The target is bL17, a protein of the large subunit of the bacterial ribosome, and the binder is a nanobody of 116 residues. Residues are numbered sequentially along each chain, not by an antibody scheme.

Target sequence: MRHRKSGRKLGRTSSHRKALFSNMVASLVTYGRIETTEAKAKELRSIAERTINWGVGVSELLGKEPSQLSKEEQAKLVHARRMAQRVLKNEDALRLLFSEVAPKLAGRPGGYTRVLKTRNRRGDAAPMAFIELVTARAS

Starting nanobody: EVQLVESGGGQVETGGSLRLSCQASGSISGIKAMAWFRQRPGKEREFVATIHLRSGVATYGSSVKGRFTISRDNAKSTVYLQMNSLKPEDTAVYYCYAPRRYSESWGQGTQVTVSS

Structure prediction before any mutation:
């Protein structure tokens, strides 16, 4: 069994885990940064970047008036929103992704987040990290 | 390496206009969009406008939509921000921005001051 098929089993048997990652992506989009364990931050990064990329991938279309969009372009926007909504169940966060986050990341071919190790958690000494949107800081 | 140089900042009265310029130089191939951000006193940097360099399609922050226009001149590797109907709230340092996959470039910033 491939590792991804084991992940399929996990995804099908853990609606709680899906809800946790959905909420974490929504918080990341809404606040620009969240703290969690380093392991969760690294796993969250891939989910978050795929989700954000649906918005960034259509950022050029987001700048056009609706009357200037072809039927193909309109379908691309609808599809992008539907795909992002598979993760971002929070409607306000989904709106922010397309209205604010994607325009800020326009032209970037990927790498929308960074993970910054912070501290170890006291009880179990778990490594902690921030995951944040790259546009939150000047380089 | 990419260098961004802003110009055109200054002091203007409420209702006035200014035009900012940002010239990019260096390893500029692969830059697909450029943007303006600003930092108002005591606030975090905020998005102002972006333009897709090939298509010229622009997107604006809600606080400036209808008053500011971003444009580009690809032959000069330059983007512009035309700022009209300026308000005291527009007083900020304005930064030019060019994203890359694993890096990004910011200009040094240019001060815009809008007096009452």
């Amino acid at each position: 069994m491939r590792h991804r098929k084991s992940g399929r089993k996990l995804g099908r048997t853990s609606s709680h885990r899906k809800a946790l990652f959905s909420n974490m992506v929504a918080s990341l989009v809404t606040y620009g940064r969240i703290e969690t364990t380093e392991a969760k931050a690294k796993e969250l990064r891939s989910i978050a970047e795929r989700t954000i990329n649906w918005g960034v991938g259509v950022s050029e279309l987001l700048g056009k008036e609706p009357s200037q969009l072809s039927k193909e372009e309109q379908a691309k926007l609808v599809h992008a929103r539907r795909m992002a909504q598979r993760v971002l169940k929070n409607e306000d966060a989904l709106r922010l992704l397309f209205s604010e986050v994607a325009p800020k990341l326009a032209g970037r071919p990927g790498g929308y987040t960074r993970v910054l190790k912070t501290r170890n958690r006291r009880g179990d000494a778990a490594p902690m990290a921030f995951i944040e949107l790259v546009t939150a800081r000047a380089s | 390496e990419v260098q961004l140089v802003e110009s055109g900042g200054g002091q203007v009265e409420t209702g006035g206009s200014l035009r900012l310029s940002c010239q990019a130089s260096g390893s500029i191939s692969g830059i697909k969009a450029m943007a303006w951000f600003r930092q108002r006193p005591g606030k975090e940097r905020e998005f102002v406008a972006t333009i897709h360099l090939r298509s010229g399609v622009a997107t604006y922050g809600s606080s400036v939509k209808g008053r500011f226009t971003i444009s580009r001149d690809n032959a000069k590797s330059t983007v512009y921000l035309q700022m009209n109907s300026l308000k005291p709230e527009d007083t900020a340092v304005y930064y030019c921005y060019a994203p890359r996959r694993y890096s990004e470039s910011w200009g040094q910033g240019t001060q815009v001051t809008v007096s009452s």

The site comprises a helical stretch of the target around Ser59 and Glu60, another at Pro103 and Lys104, the following loop through Arg108 and Pro109, and the chain's tail. The nanobody's CDR2 faces the helices, CDR3 follows the loop, and framework residues meet Lys104 and the tail. All structures and binding outcomes here come from computation, not measurement. Each mutant is compared with the reference, the best design up to that point.

With S55Y, predicted binding gets worse. Ser55 in CDR2 hydrogen-bonds to target Glu60, and the mutant has no reliable pose. Tyrosine keeps a hydroxyl but carries it much farther from the backbone, perhaps too far for this bond.

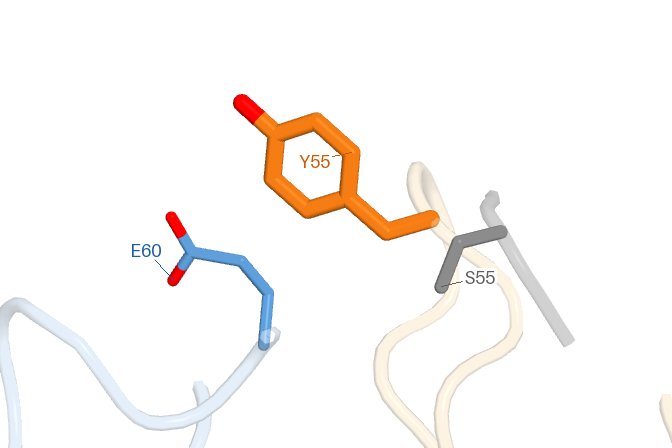
S55Y beside target Glu60, with the old side chain gray, the new one orange and target residues blue. Throughout, dashed lines are the polar contacts of just the one model drawn; some don't hold up in repeat predictions, and the text doesn't count them.

Owing to H52N+S103W, the modelled complex weakens greatly. His52 in CDR2 rests against target Ser59 and Glu60, while Ser103 in CDR3 only grazes target Arg108. The mutant cannot be placed with confidence, and the effects of losing one ring and adding another cannot be separated.

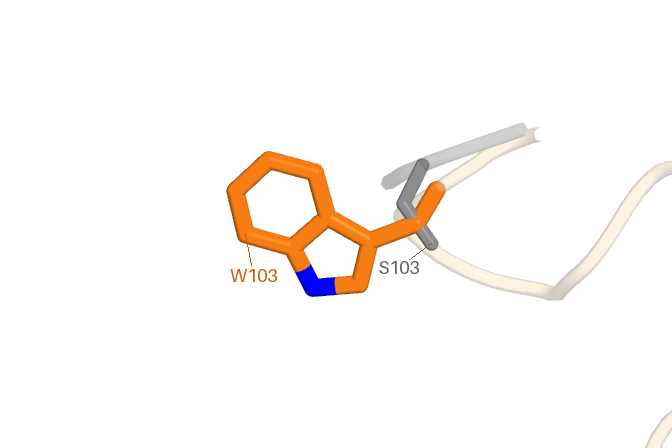
S103W, with the mutant laid onto the earlier design's pose and no target residue close enough to draw.

Binding after V57L is predicted to be weaker. Val57 in CDR2 lies against target Glu60, Gly63 and Lys64. Leucine is also hydrophobic but longer, and although its pose is uncertain, it may not fit the same space.

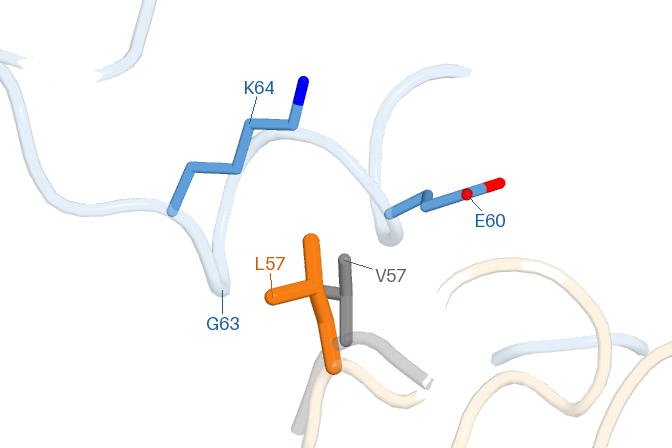
V57L with target Glu60, Gly63 and Lys64.

When it comes to R101N, predicted binding stays about where it was. Arg101 in CDR3 packs against target Pro109 and hydrogen-bonds to its backbone. Asparagine keeps only the packing, so that bond seems dispensable. The reference is unchanged.

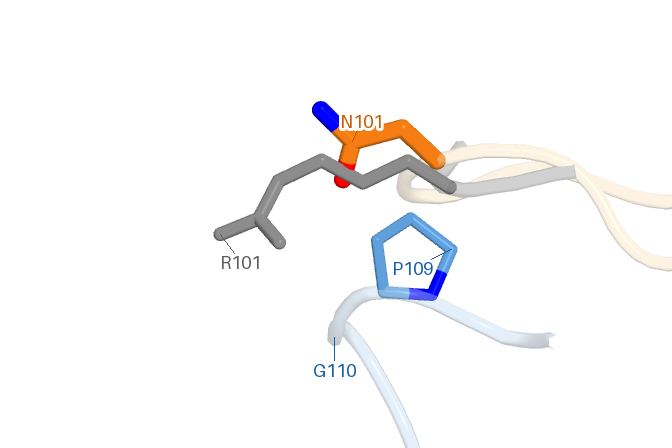
R101N with target Pro109 and Gly110.

With A58L, the computed complex weakens. Ala58 in CDR2 makes only glancing contact with target Gly63, and the mutant has no dependable pose, so the contacts do not explain the loss.

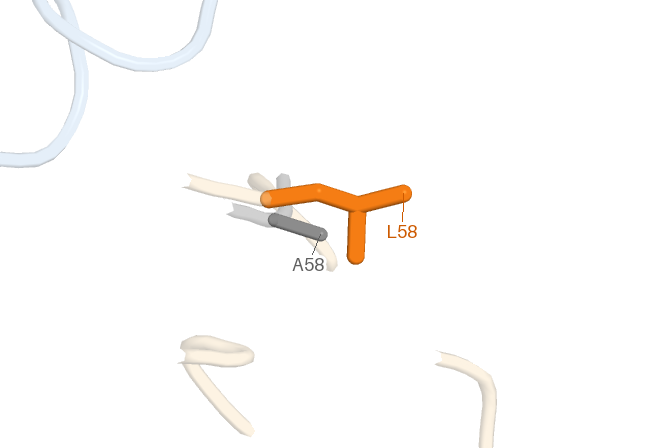
A58L, with no target residue near enough to show.

Expected binding after K32N+Y97W is weaker. Lys32 in CDR1 merely brushes target Gly107, whereas Tyr97 in CDR3 hydrogen-bonds to target Arg108. Tryptophan lacks tyrosine's hydroxyl, a plausible cost, but the pose is uncertain and either mutation could be responsible.

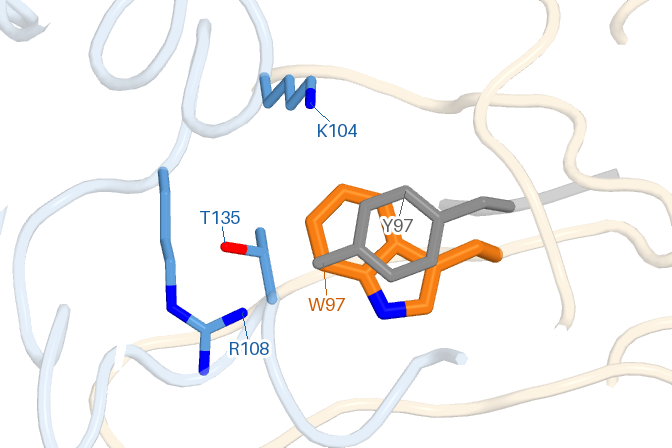
Y97W with target Lys104, Arg108 and Thr135.

In the case of V57Y, predicted binding gets worse. A large ring replaces the valine that meets target Glu60, Gly63 and Lys64, and no convincing pose emerges. Taken with V57L, this suggests limited room here.

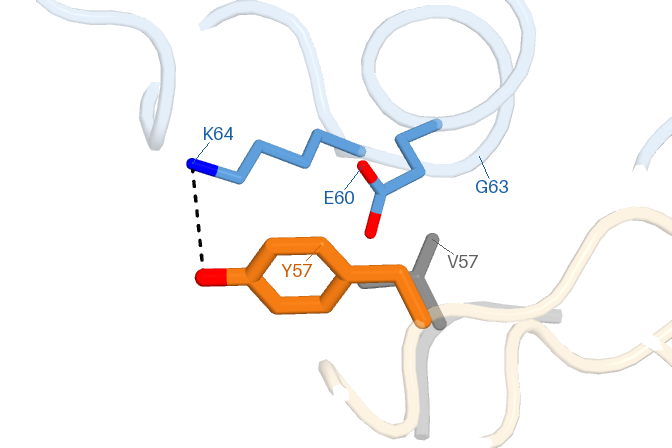
V57Y with target Glu60, Gly63 and Lys64.

Owing to T59L, the modelled complex strengthens greatly. Thr59 in CDR2 packs only against target Pro103, whereas leucine also reaches target Ser59, Leu62 and Gly63. Its longer, nonpolar side chain appears to fill the space between the helices and bury hydrophobic surface. This mutant becomes the reference.

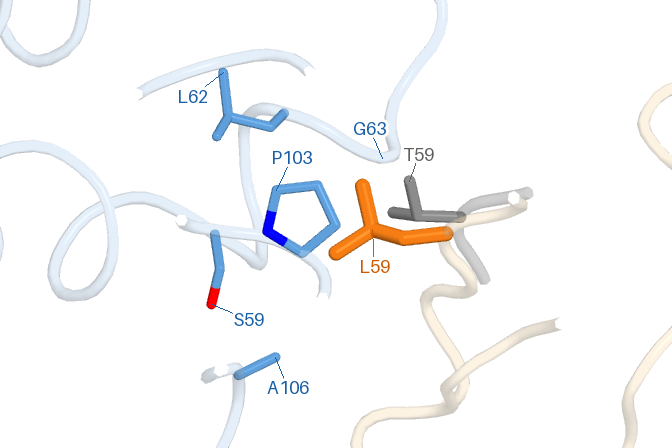
T59L with target Ser59, Leu62, Gly63, Pro103 and Ala106.

Binding after A58T+Y97K is computed to be weaker. Thr58, like alanine, hardly meets target Gly63. Lys97 trades tyrosine's hydrogen bond to target Arg108 for one to the backbone of target Lys104, against which the nanobody's Phe37 now packs. Added positive charge among basic residues may be unfavorable, though neither mutation is tested alone.

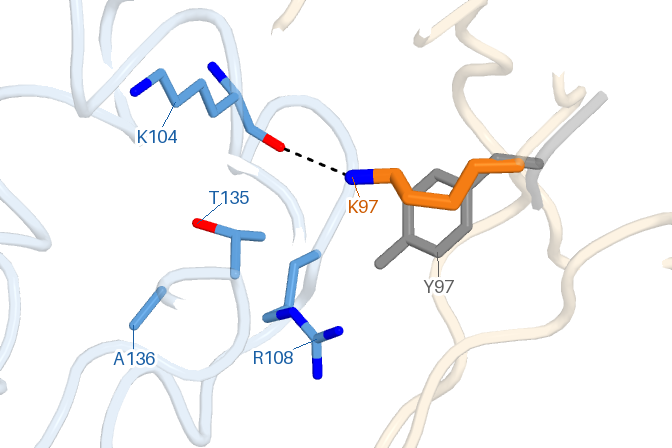
Y97K with target Lys104, Arg108, Thr135 and Ala136.

As for R100D, predicted binding hardly moves. In this reference, Arg100 in CDR3 only skims target Arg108 and Pro109. Aspartate makes no lasting contact, which may be why reversing the charge matters little, although the nanobody's Phe37 gains packing against target Thr135. The mutation is not retained.

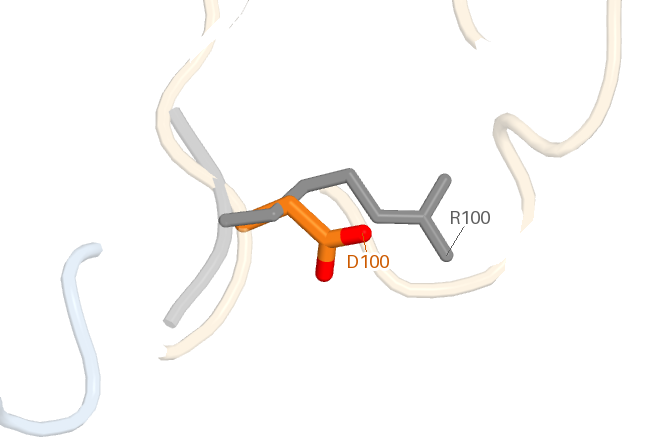
R100D, with no target residue within drawing distance.

With T50N, the computed complex strengthens. Thr50 in CDR2 scarcely reaches target Pro103 and Ala106, but asparagine hydrogen-bonds to the backbone of both. Its amide, able to donate and accept, seems well suited to the backbone groups exposed where the helix ends. The nanobody's Phe37 also gains contact with target Thr135. The reference now carries T50N+T59L.

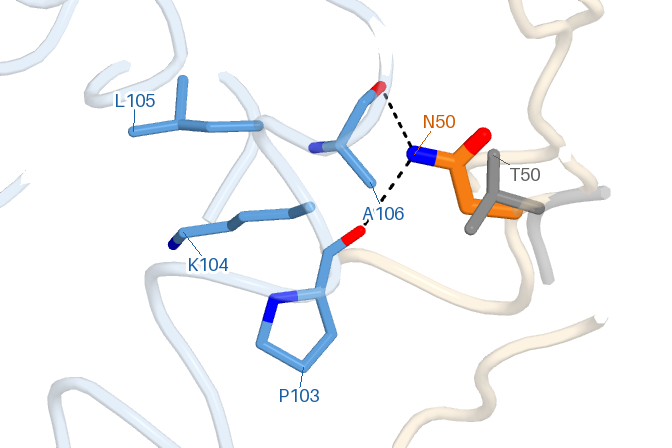
T50N with target Pro103, Lys104, Leu105 and Ala106.

Predicted binding after H52T is weaker. Here His52 hydrogen-bonds to target Ser59 and packs against Glu60 and Ala106; threonine keeps only Ala106. The nanobody's Ala33 gains contact with target Gly107, but its Val57, Leu59 and Arg101 lose packing against target Gly63, Ser59 and Pro109, respectively. A small side chain here apparently loosens the wider interface.

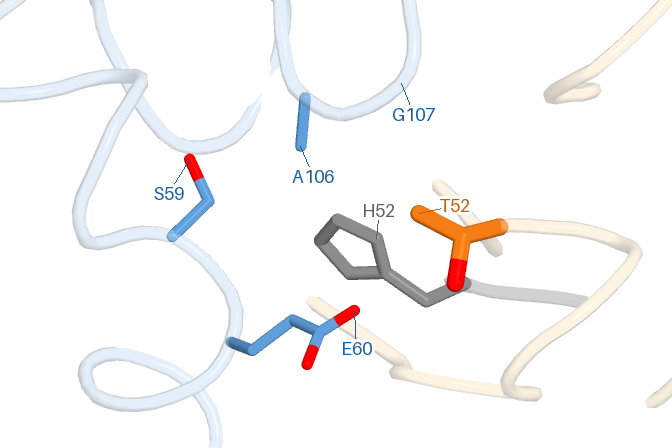
H52T with target Ser59, Glu60, Ala106 and Gly107.

When it comes to S103T, expected binding is essentially unchanged. Serine and threonine both sit at the fringe of target Arg108, and the extra methyl group adds no contact. The reference stands.

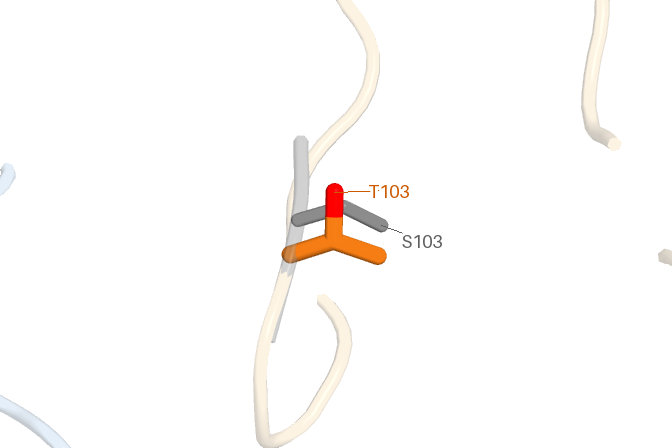
S103T, with no target residue close enough to appear.

Owing to H52F+S103T, the modelled complex strengthens. Phe52 gives up histidine's hydrogen bond but packs against target Ser59, Glu60 and Ala106, while Thr103 gains a backbone hydrogen bond to target Arg108. The nanobody's Phe37 and Glu104 gain packing against target Lys104 and Val134, respectively. Since S103T alone is neutral, Phe52 is the likelier source, though the pair may cooperate. Ring packing at position 52 seems to matter more than the hydrogen bond. Both mutations enter the reference.

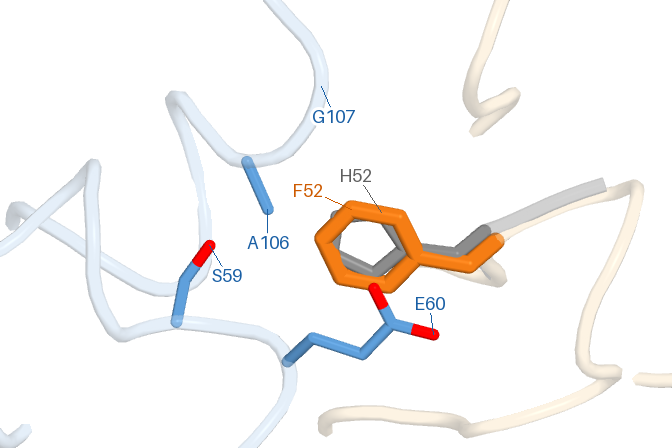
H52F with target Ser59, Glu60, Ala106 and Gly107.

Binding after L59I+Y102S is predicted to be far weaker. Ile59 keeps target Ser59 and Pro103 but loses Leu62 and Gly63, and in CDR3 Ser102 drops tyrosine's faint contact with target Arg108. The nanobody's Asn50 loses its bonds to the target backbone, and its Phe37 leaves target Lys104. Isoleucine branches closer to the backbone than leucine and may fit poorly, but Y102S could share the blame.

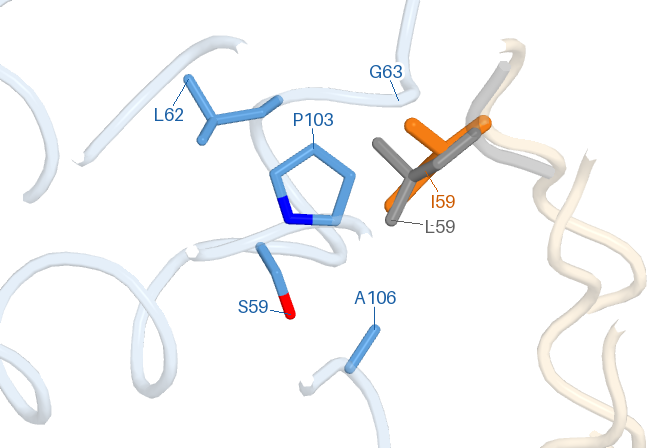
L59I with target Ser59, Leu62, Gly63, Pro103 and Ala106.

With L59F+R100I, predicted binding gets much worse. Phe59 meets the same target residues as leucine, while Ile100 loses the backbone hydrogen bond that Arg100 makes to target Arg108 in this reference. In the framework, Phe37 loses target Lys104 and Thr135, and Phe47 loses target Pro103. This mutant alone cannot apportion the cost.

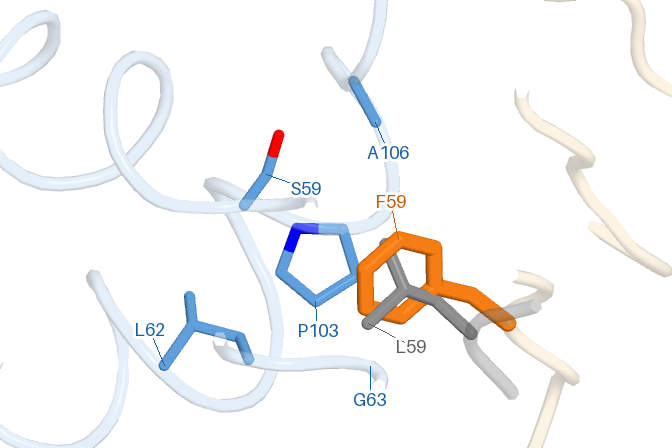
L59F, from L59F+R100I, with target Ser59, Leu62, Gly63, Pro103 and Ala106.

Owing to L59F alone, the computed complex weakens. Phenylalanine still touches target Ser59, Leu62, Gly63 and Pro103, but the nanobody's Phe37, Phe47 and Val57 lose target Lys104, Pro103 and Lys64, respectively. The bulkier ring may hold its neighbors away from the surface. The loss is smaller than with L59F+R100I, suggesting that R100I adds a cost of its own.

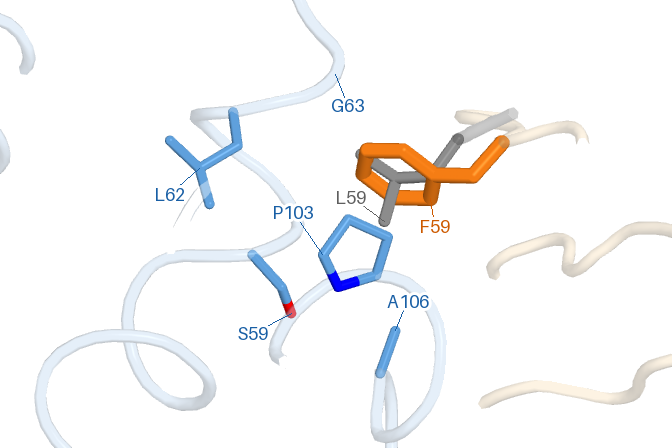
L59F with target Ser59, Leu62, Gly63, Pro103 and Ala106.

The best design overall carries T50N+H52F+T59L+S103T. It is predicted to bind far better than the starting nanobody, and its interface is modelled with confidence.

Final nanobody: EVQLVESGGGQVETGGSLRLSCQASGSISGIKAMAWFRQRPGKEREFVANIFLRSGVALYGSSVKGRFTISRDNAKSTVYLQMNSLKPEDTAVYYCYAPRRYTESWGQGTQVTVSS

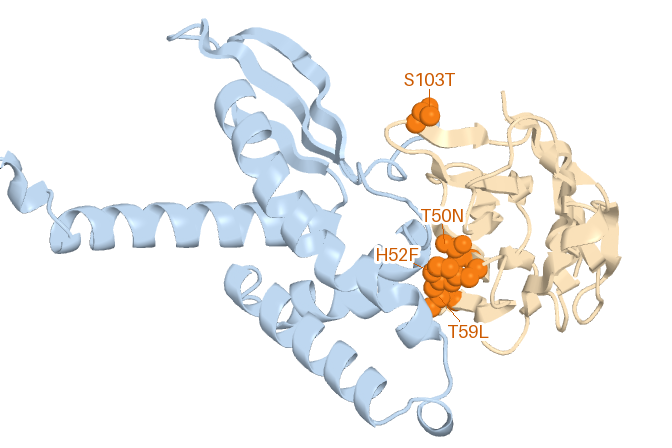
The whole final complex, with the target pale blue, the nanobody pale orange and side chains that differ from the start as orange spheres.

The predictions favor a binder whose CDR2 closely fits the target's helices. Position 59 does best with leucine, bridging target Leu62 and Pro103; position 50 with an amide that bonds to the backbone of target Pro103 and Ala106; and position 52 with a ring over target Ser59, Glu60 and Ala106. Compact Ser55 and Val57 suit the surface around target Glu60. In CDR3, Tyr97, Pro99 and backbone hydrogen bonds from Arg100 and Thr103 hold target Arg108, while Glu104 forms a salt bridge with target Arg114. Framework Phe37 and Phe47 cover target Lys104.

The predictions disfavor larger side chains at nanobody positions 55, 57 and 58, a small one at 52, and phenylalanine at 59. Isoleucine at 59 or 100 and replacements of Tyr97 also look unfavorable, though these appear only alongside other mutations. Charge at positions 100 and 101 seems to count for less than a well-fitted side chain in CDR2.